# Reshaping a nanobody against a bacterial acylphosphatase

Target, bacterial acylphosphatase: MIAYILTIYGKVQGVFYRDFVQENAKKLHITGWVKNETDGSVSAFVQGERGNLLALIDILETGPSHADVTRIEKTALLPEESLKEFTIK

Starting nanobody binder, numbered sequentially along the chain: QVQLVETGGGLVQPGGSLKLSCAASGSISHITIMGWYRQAPGKQRELVATMTKLGSTSSEDSVKGRFTISRDNAKNTVYLQMNSLKPEDTAVYYCNAVSTRRRYYDYWGQGTQVTVSS

All structures and binding outcomes here are computed predictions, not measurements.

## CDR3 and its neighbours in CDR2

Design 1. Is binding to the target preserved, improved, or reduced following S59P+T100I+R101L+R102A in the binder?

Prediction: Preserved. In CDR3, Ile100 keeps threonine's contacts with target Ile59 and Thr62 and also reaches Asp58. The other replaced residues only graze the target, and hydrogen bonds elsewhere are both gained and lost. The starting nanobody remains the parent sequence, on which the next design is built.

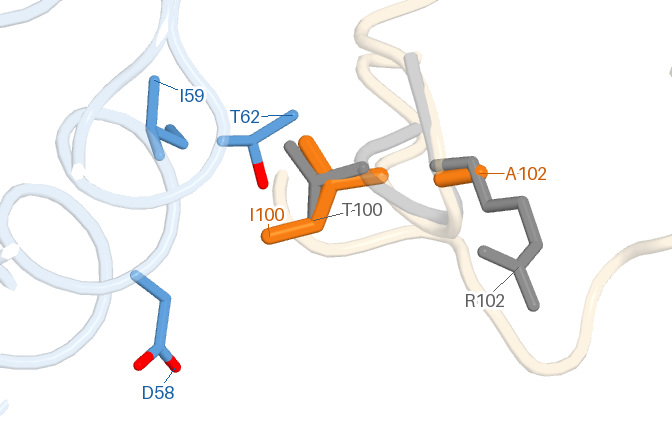
T100I and R102A beside target Asp58, Ile59 and Thr62, with old side chains gray, new ones orange and target residues blue. Only one of the repeated predictions is pictured each time, with dashes for its possible hydrogen bonds; the text counts only contacts that most of the models share.

Design 2. True or false: T52I+S58R+T100Y+R101Y binds less tightly than the parent sequence does.

Prediction: True, it binds less tightly. In CDR2, Arg58 lacks serine's hydrogen bond to target His29, while Ile52 trades target Ala55 for Leu28. Binder Tyr100 gives up target Thr62, Tyr101 makes no lasting contact, and CDR1 loses its hold on target Ala55 and Ile59. Any of these losses could contribute.

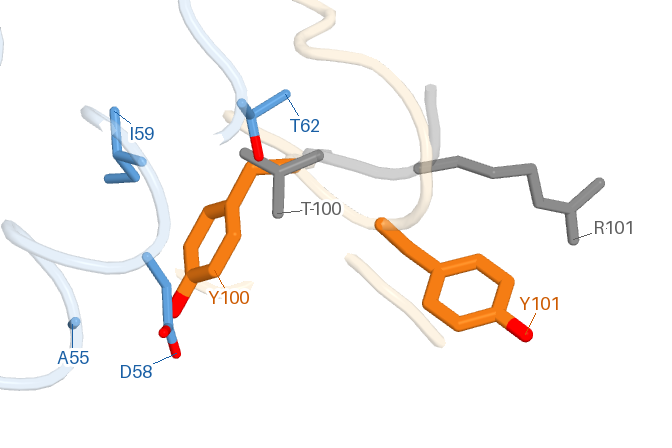
T100Y and R101Y with target Ala55, Asp58, Ile59 and Thr62.

Design 3. May I ask whether T52G+S56A+T100D+Y104H is bad news for binding?

Prediction: Yes, very bad news. No reliable complex emerges, so only the old contacts offer clues. Binder Tyr104 lies against target Phe20, Asn24 and Ile59, a span that histidine may be too short to cover. The CDR2 replacements trim side chains that meet target Glu49, Gly51, Asn52 and Ala55, and binder Asp100 would put a charge beside the target's nonpolar Ile59.

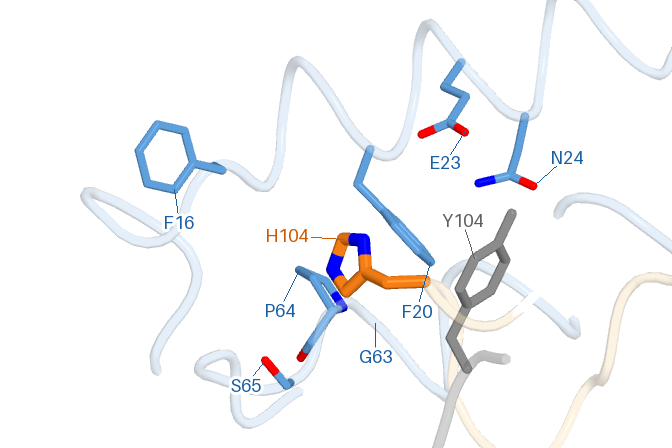
Y104H overlaid on the parent pose, near target Phe20, Glu23 and Asn24.

Design 4. Does T100L+R101A preserve, improve, or reduce binding?

Prediction: It improves binding, and this becomes the parent sequence. Binder Leu100 rests on target Asp58 as well as Ile59 and Thr62, while position 101 stays out of steady contact. Framework Tyr37 gains a hydrogen bond to target Lys27. Leucine plausibly covers this helical patch better than small, polar threonine. However, isoleucine reaches the same residues in design 1 without a net gain, so side-chain shape or the accompanying replacements may matter.

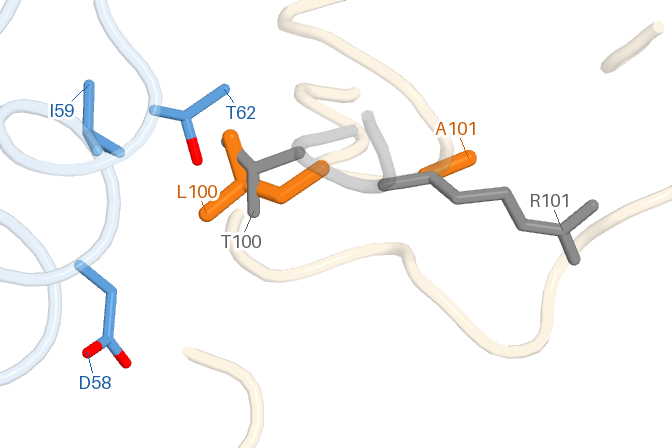
T100L and R101A beside target Asp58, Ile59 and Thr62.

Design 5. True or false: S59Q+L100R weakens binding relative to the parent sequence.

Prediction: True, and by a wide margin. Binder Arg100 keeps leucine's neighbours and adds hydrogen bonds to target Thr62 and the Asp58 backbone. Binder Gln59, like serine, only brushes target His29, but the framework loses packing against that histidine and its bond to target Lys27. Extra hydrogen bonds may not repay the cost of taking a charged group partly out of water, though neither replacement is tested alone.

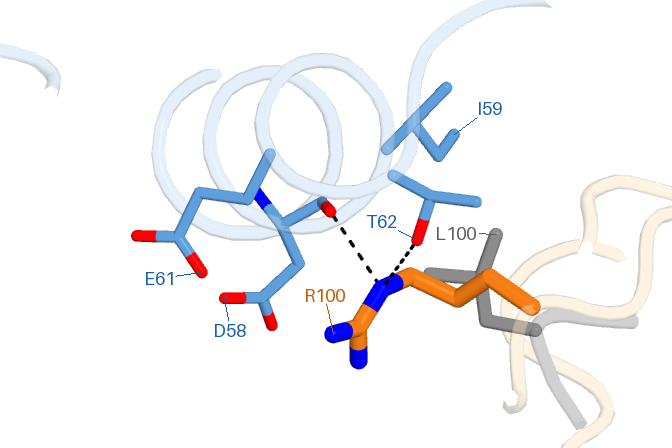
L100R with target Asp58, Ile59, Glu61 and Thr62.

Design 6. Would T50L+L100F+Y104R+D106R be bad news for binding?

Prediction: Yes, severely so, and the binder cannot be placed with confidence. In the parent sequence, Thr50 hydrogen-bonds to the backbone of target Lys27, and Asp106 forms a salt bridge with its side chain. Neither replacement can do the same job, and two new arginines would probably repel that lysine. The effect of binder Phe100 cannot be separated out.

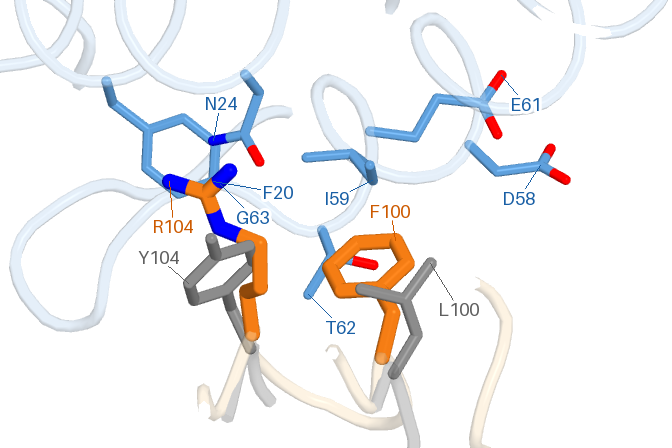
Y104R and L100F overlaid on the parent pose, near target Phe20, Asn24, Ile59 and Thr62.

Design 7. Is binding preserved, improved, or reduced after S56T+R103G?

Prediction: Improved, and both replacements join the parent sequence. In CDR2, Thr56 sits against target Gly51 just as serine does. In CDR3, Gly103 removes a long, charged side chain that only skims the target. Binder Ser58 switches its hydrogen bond from target His29 to Asn52, and framework Tyr37 loses its bond to target Lys27. These contacts do not clearly explain the gain.

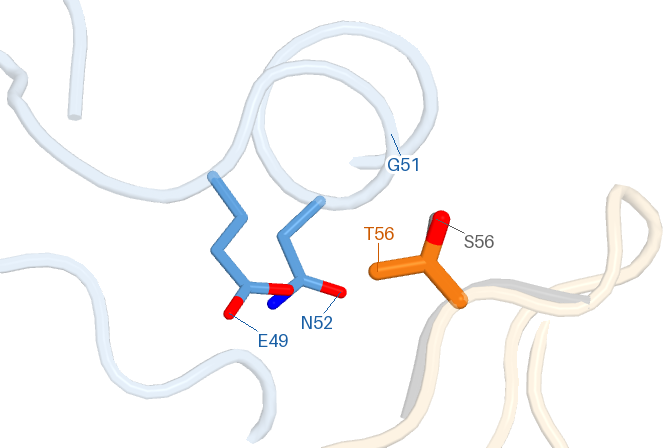
S56T beside target Glu49, Gly51 and Asn52.

Design 8. True or false: V98A+G103D+Y104H+D106Q holds the target less tightly than the parent sequence.

Prediction: True, far less tightly, with no dependable binding arrangement. Binder Val98, Tyr104 and Asp106 all engage target Lys27 in the parent, through packing, a hydrogen bond and a salt bridge respectively. Shrinking the first two and neutralizing the third probably dismantles that cluster. Binder Asp103 adds a charge at the rim, with unknown effect.

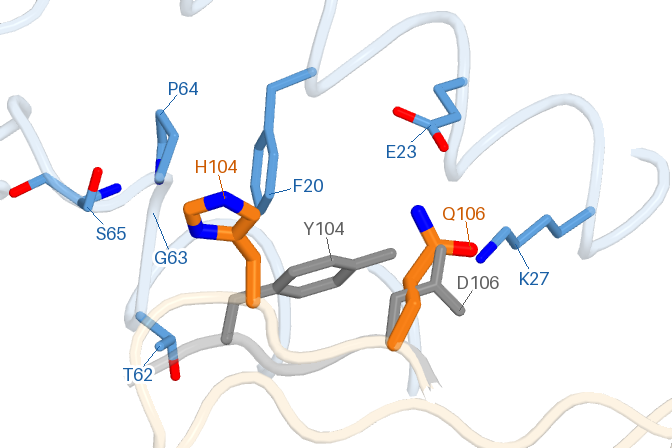
Y104H and D106Q overlaid on the parent pose, near target Phe20, Glu23 and Lys27.

Design 9. May I ask if S59P+L100Y spells trouble for binding?

Prediction: Yes, serious trouble, and the complex is too uncertain to read new contacts from. Binder Pro59 is tolerated in design 1, whereas Tyr100 also appears in the weaker design 2. Suspicion therefore falls on the tyrosine, whose ring may fit poorly where leucine meets target Asp58, Ile59 and Thr62.

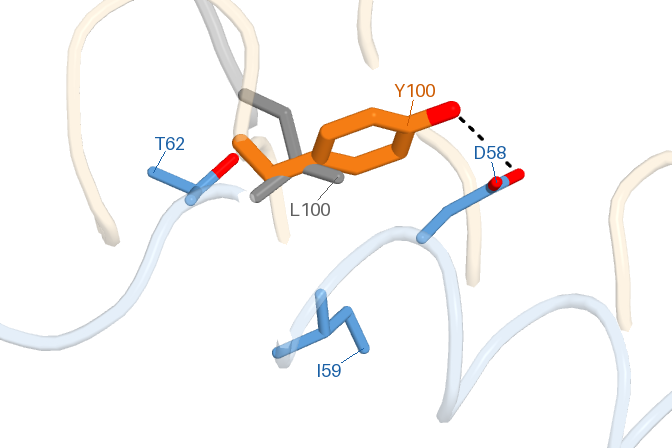
L100Y with target Asp58, Ile59 and Thr62.

## CDR1 and the surface around target Lys27 and Leu28

Design 10. Does I28T+H30G+I33L+R102G leave binding preserved, improved, or reduced?

Prediction: Improved, making this the parent sequence. Of the replaced residues, only position 33 in CDR1 steadily touches the target: isoleucine meets target Leu28 and Ile59, whereas leucine meets Lys27 and Leu28. Branching farther from the backbone may suit the lysine's hydrocarbon stem. The other three replacements could act through loop shape, so leucine cannot take sole credit.

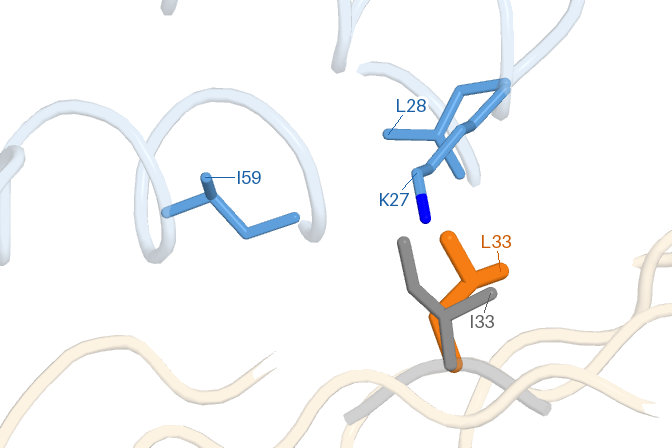
I33L beside target Lys27, Leu28 and Ile59.

Design 11. True or false: S58L+V98L+L100V+D106N binds more weakly than the parent sequence.

Prediction: True, much more weakly, and in a different orientation. Binder Leu58 lies against target Arg50, away from serine's partners His29 and Asn52. Binder Val100 moves to target Lys27 and Leu28, while binder Leu98 hardly makes contact and Asn106 has no steady partner. Losing the salt bridge and serine's hydrogen bond may let the binder slip out of register.

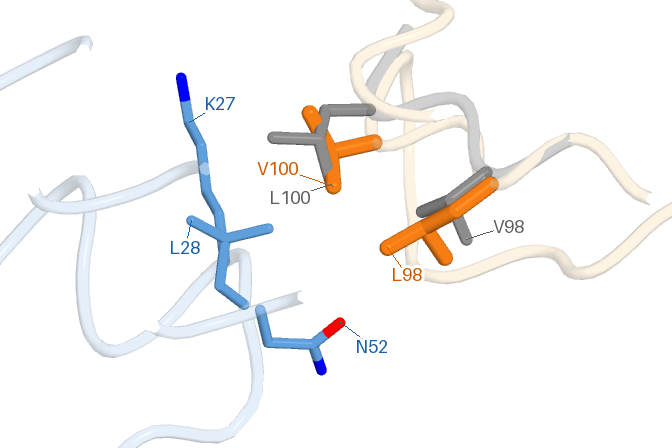
L100V and V98L near target Lys27, Leu28 and Asn52, with the parent overlaid on this design's pose.

Design 12. Is T32V+K53S bad news for binding?

Prediction: No, neither good nor bad, and the parent sequence stays. Valine is close to threonine in shape and keeps binder position 32 against target Ile59, suggesting that the hydroxyl is dispensable. Position 53 in CDR2 has no lasting contact as either lysine or serine.

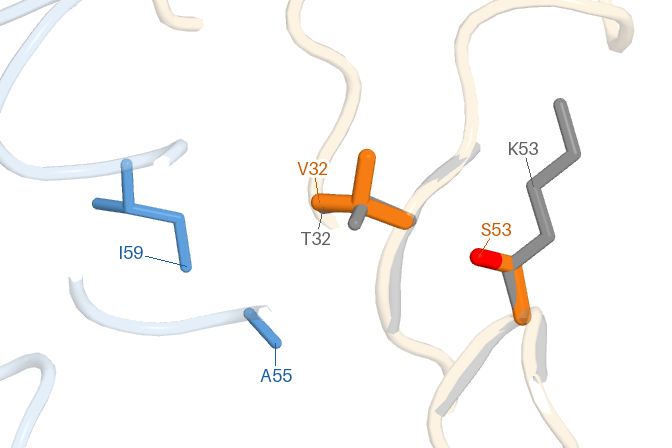
T32V and K53S with target Ala55 and Ile59.

Design 13. Is binding preserved, improved, or reduced with S29F+T32V+L33V+G103R?

Prediction: Preserved, and nothing is carried forward. The binder's shorter Val33 keeps target Leu28 but loses Lys27, while binder Val32 still meets target Ile59. Binder Phe29 finds no steady partner and Arg103 only skims the surface. This tolerance cautions against crediting the earlier gains to Leu33 or Gly103 alone.

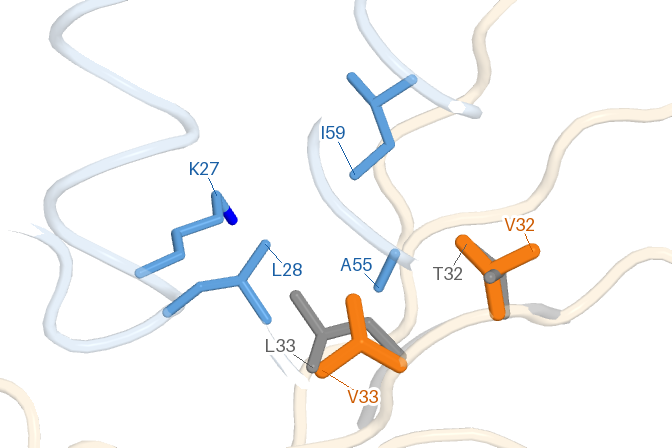
L33V and T32V beside target Lys27, Leu28, Ala55 and Ile59.

## The CDR2 edge and the patch around target Phe20

Design 14. True or false: S58N+Y104L loosens binding compared with the parent sequence.

Prediction: True, greatly. Binder Asn58 retains serine's contacts with target His29 and Asn52. Binder Leu104, however, touches only target Phe20, giving up Ile59 and both the packing and hydrogen bond with Asn24. Binder Asn96 also loses its bond to target Lys27. Hydrophobicity alone seems a poor substitute for tyrosine's broad ring and hydroxyl.

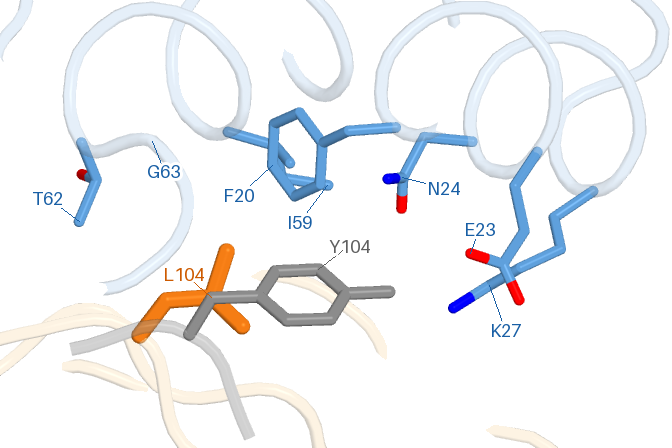
Y104L with target Phe20, Asn24, Lys27 and Ile59.

Design 15. Might T56H+S58N be bad news for binding?

Prediction: Yes, it is bad news. Binder His56 still meets target Gly51, and binder Asn58 adds contact with target Leu28. Elsewhere, binder Thr52 leaves target Asn52, and target Lys27 swaps its hydrogen bond from binder Asn96 to Tyr104. Larger side chains may shift how CDR2 sits. Design 14 shares S58N and falls further, which points to Y104L as a substantial cost there.

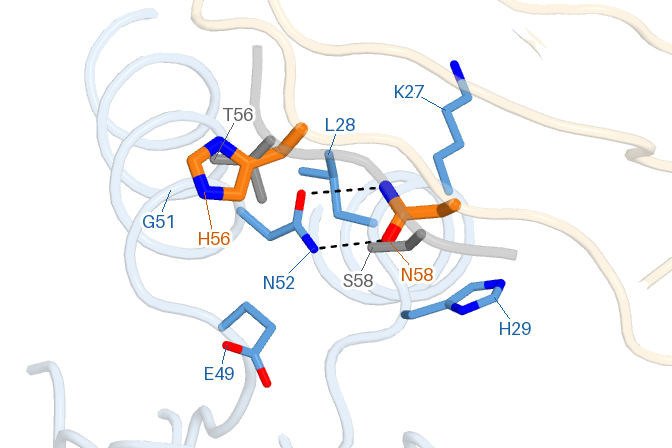
S58N and T56H beside target Leu28, His29, Gly51 and Asn52.

Design 16. Does L33W+T50H+V98D+Y104T preserve, improve, or reduce binding?

Prediction: It reduces binding sharply, leaving no trustworthy picture of the complex. Binder Trp33 and His50 would bring bulky rings close to target Lys27. Binder Asp98 would put a charge where valine meets target Lys27 and Ile59, and binder Thr104 lacks tyrosine's reach. Crowding and lost nonpolar contact are both plausible causes.

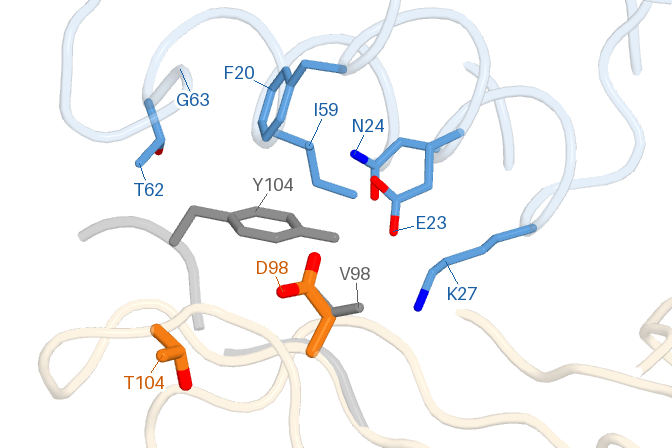
Y104T and V98D overlaid on the parent pose, near target Phe20, Asn24, Lys27 and Ile59.

Design 17. True or false: T56H+S58Q+S59Y+V98M binds less tightly than the parent sequence.

Prediction: True, far less tightly, and the binder's position is unresolved. Every replacement enlarges a side chain, three in CDR2 facing target His29, Gly51 and Asn52, and one in CDR3 facing target Lys27 and Ile59. As design 15 suggests for CDR2, there may be little spare room.

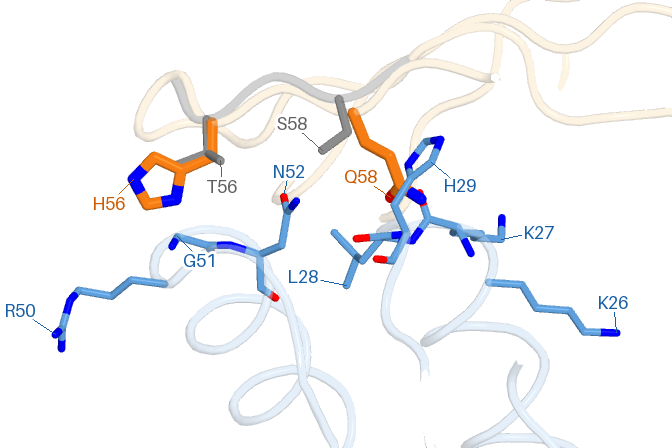
S58Q and T56H overlaid on the parent pose, near target His29, Gly51 and Asn52.

## The whole interface

The best sequence is design 10, which carries I28T+H30G+I33L+S56T+T100L+R101A+R102G+R103G. It is predicted to bind far better than the starting nanobody, through a confidently modelled interface.

Final binder: QVQLVETGGGLVQPGGSLKLSCAASGSTSGITLMGWYRQAPGKQRELVATMTKLGTTSSEDSVKGRFTISRDNAKNTVYLQMNSLKPEDTAVYYCNAVSLAGGYYDYWGQGTQVTVSS

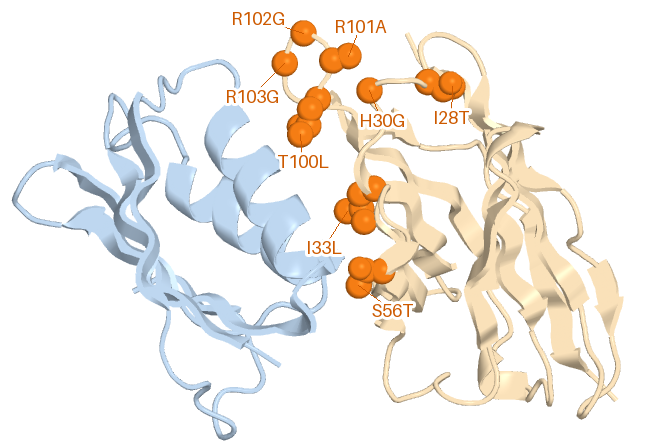
The final complex, with the target pale blue, the binder pale orange and side chains that differ from the start as orange spheres.

The predictions favor a binder that covers the target's helices with well-fitted, largely nonpolar side chains. Binder Tyr104 spans target Phe20, Asn24 and Ile59 and hydrogen-bonds to the asparagine. Binder Leu100 covers target Asp58, Ile59 and Thr62, and binder Val98 bridges target Lys27 and Ile59. CDR1 is more forgiving, accepting threonine or valine at 32 and leucine or valine at 33.

They also favor polar partners around target Lys27: binder Thr50 for its backbone, Asn96 for another hydrogen bond and Asp106 for a salt bridge, despite the nearby negative charge of target Glu23. In CDR2, compact Thr56 and Ser58 suit the surface formed by target His29, Gly51 and Asn52. Small residues serve at binder positions 101 to 103, where arginines make little contact.

The predictions argue against replacing binder Tyr104, Val98, Thr50 or Asp106, enlarging Ser58, or putting a charged or aromatic residue at 100. Because every design combines replacements, these preferences are inferred from recurring patterns.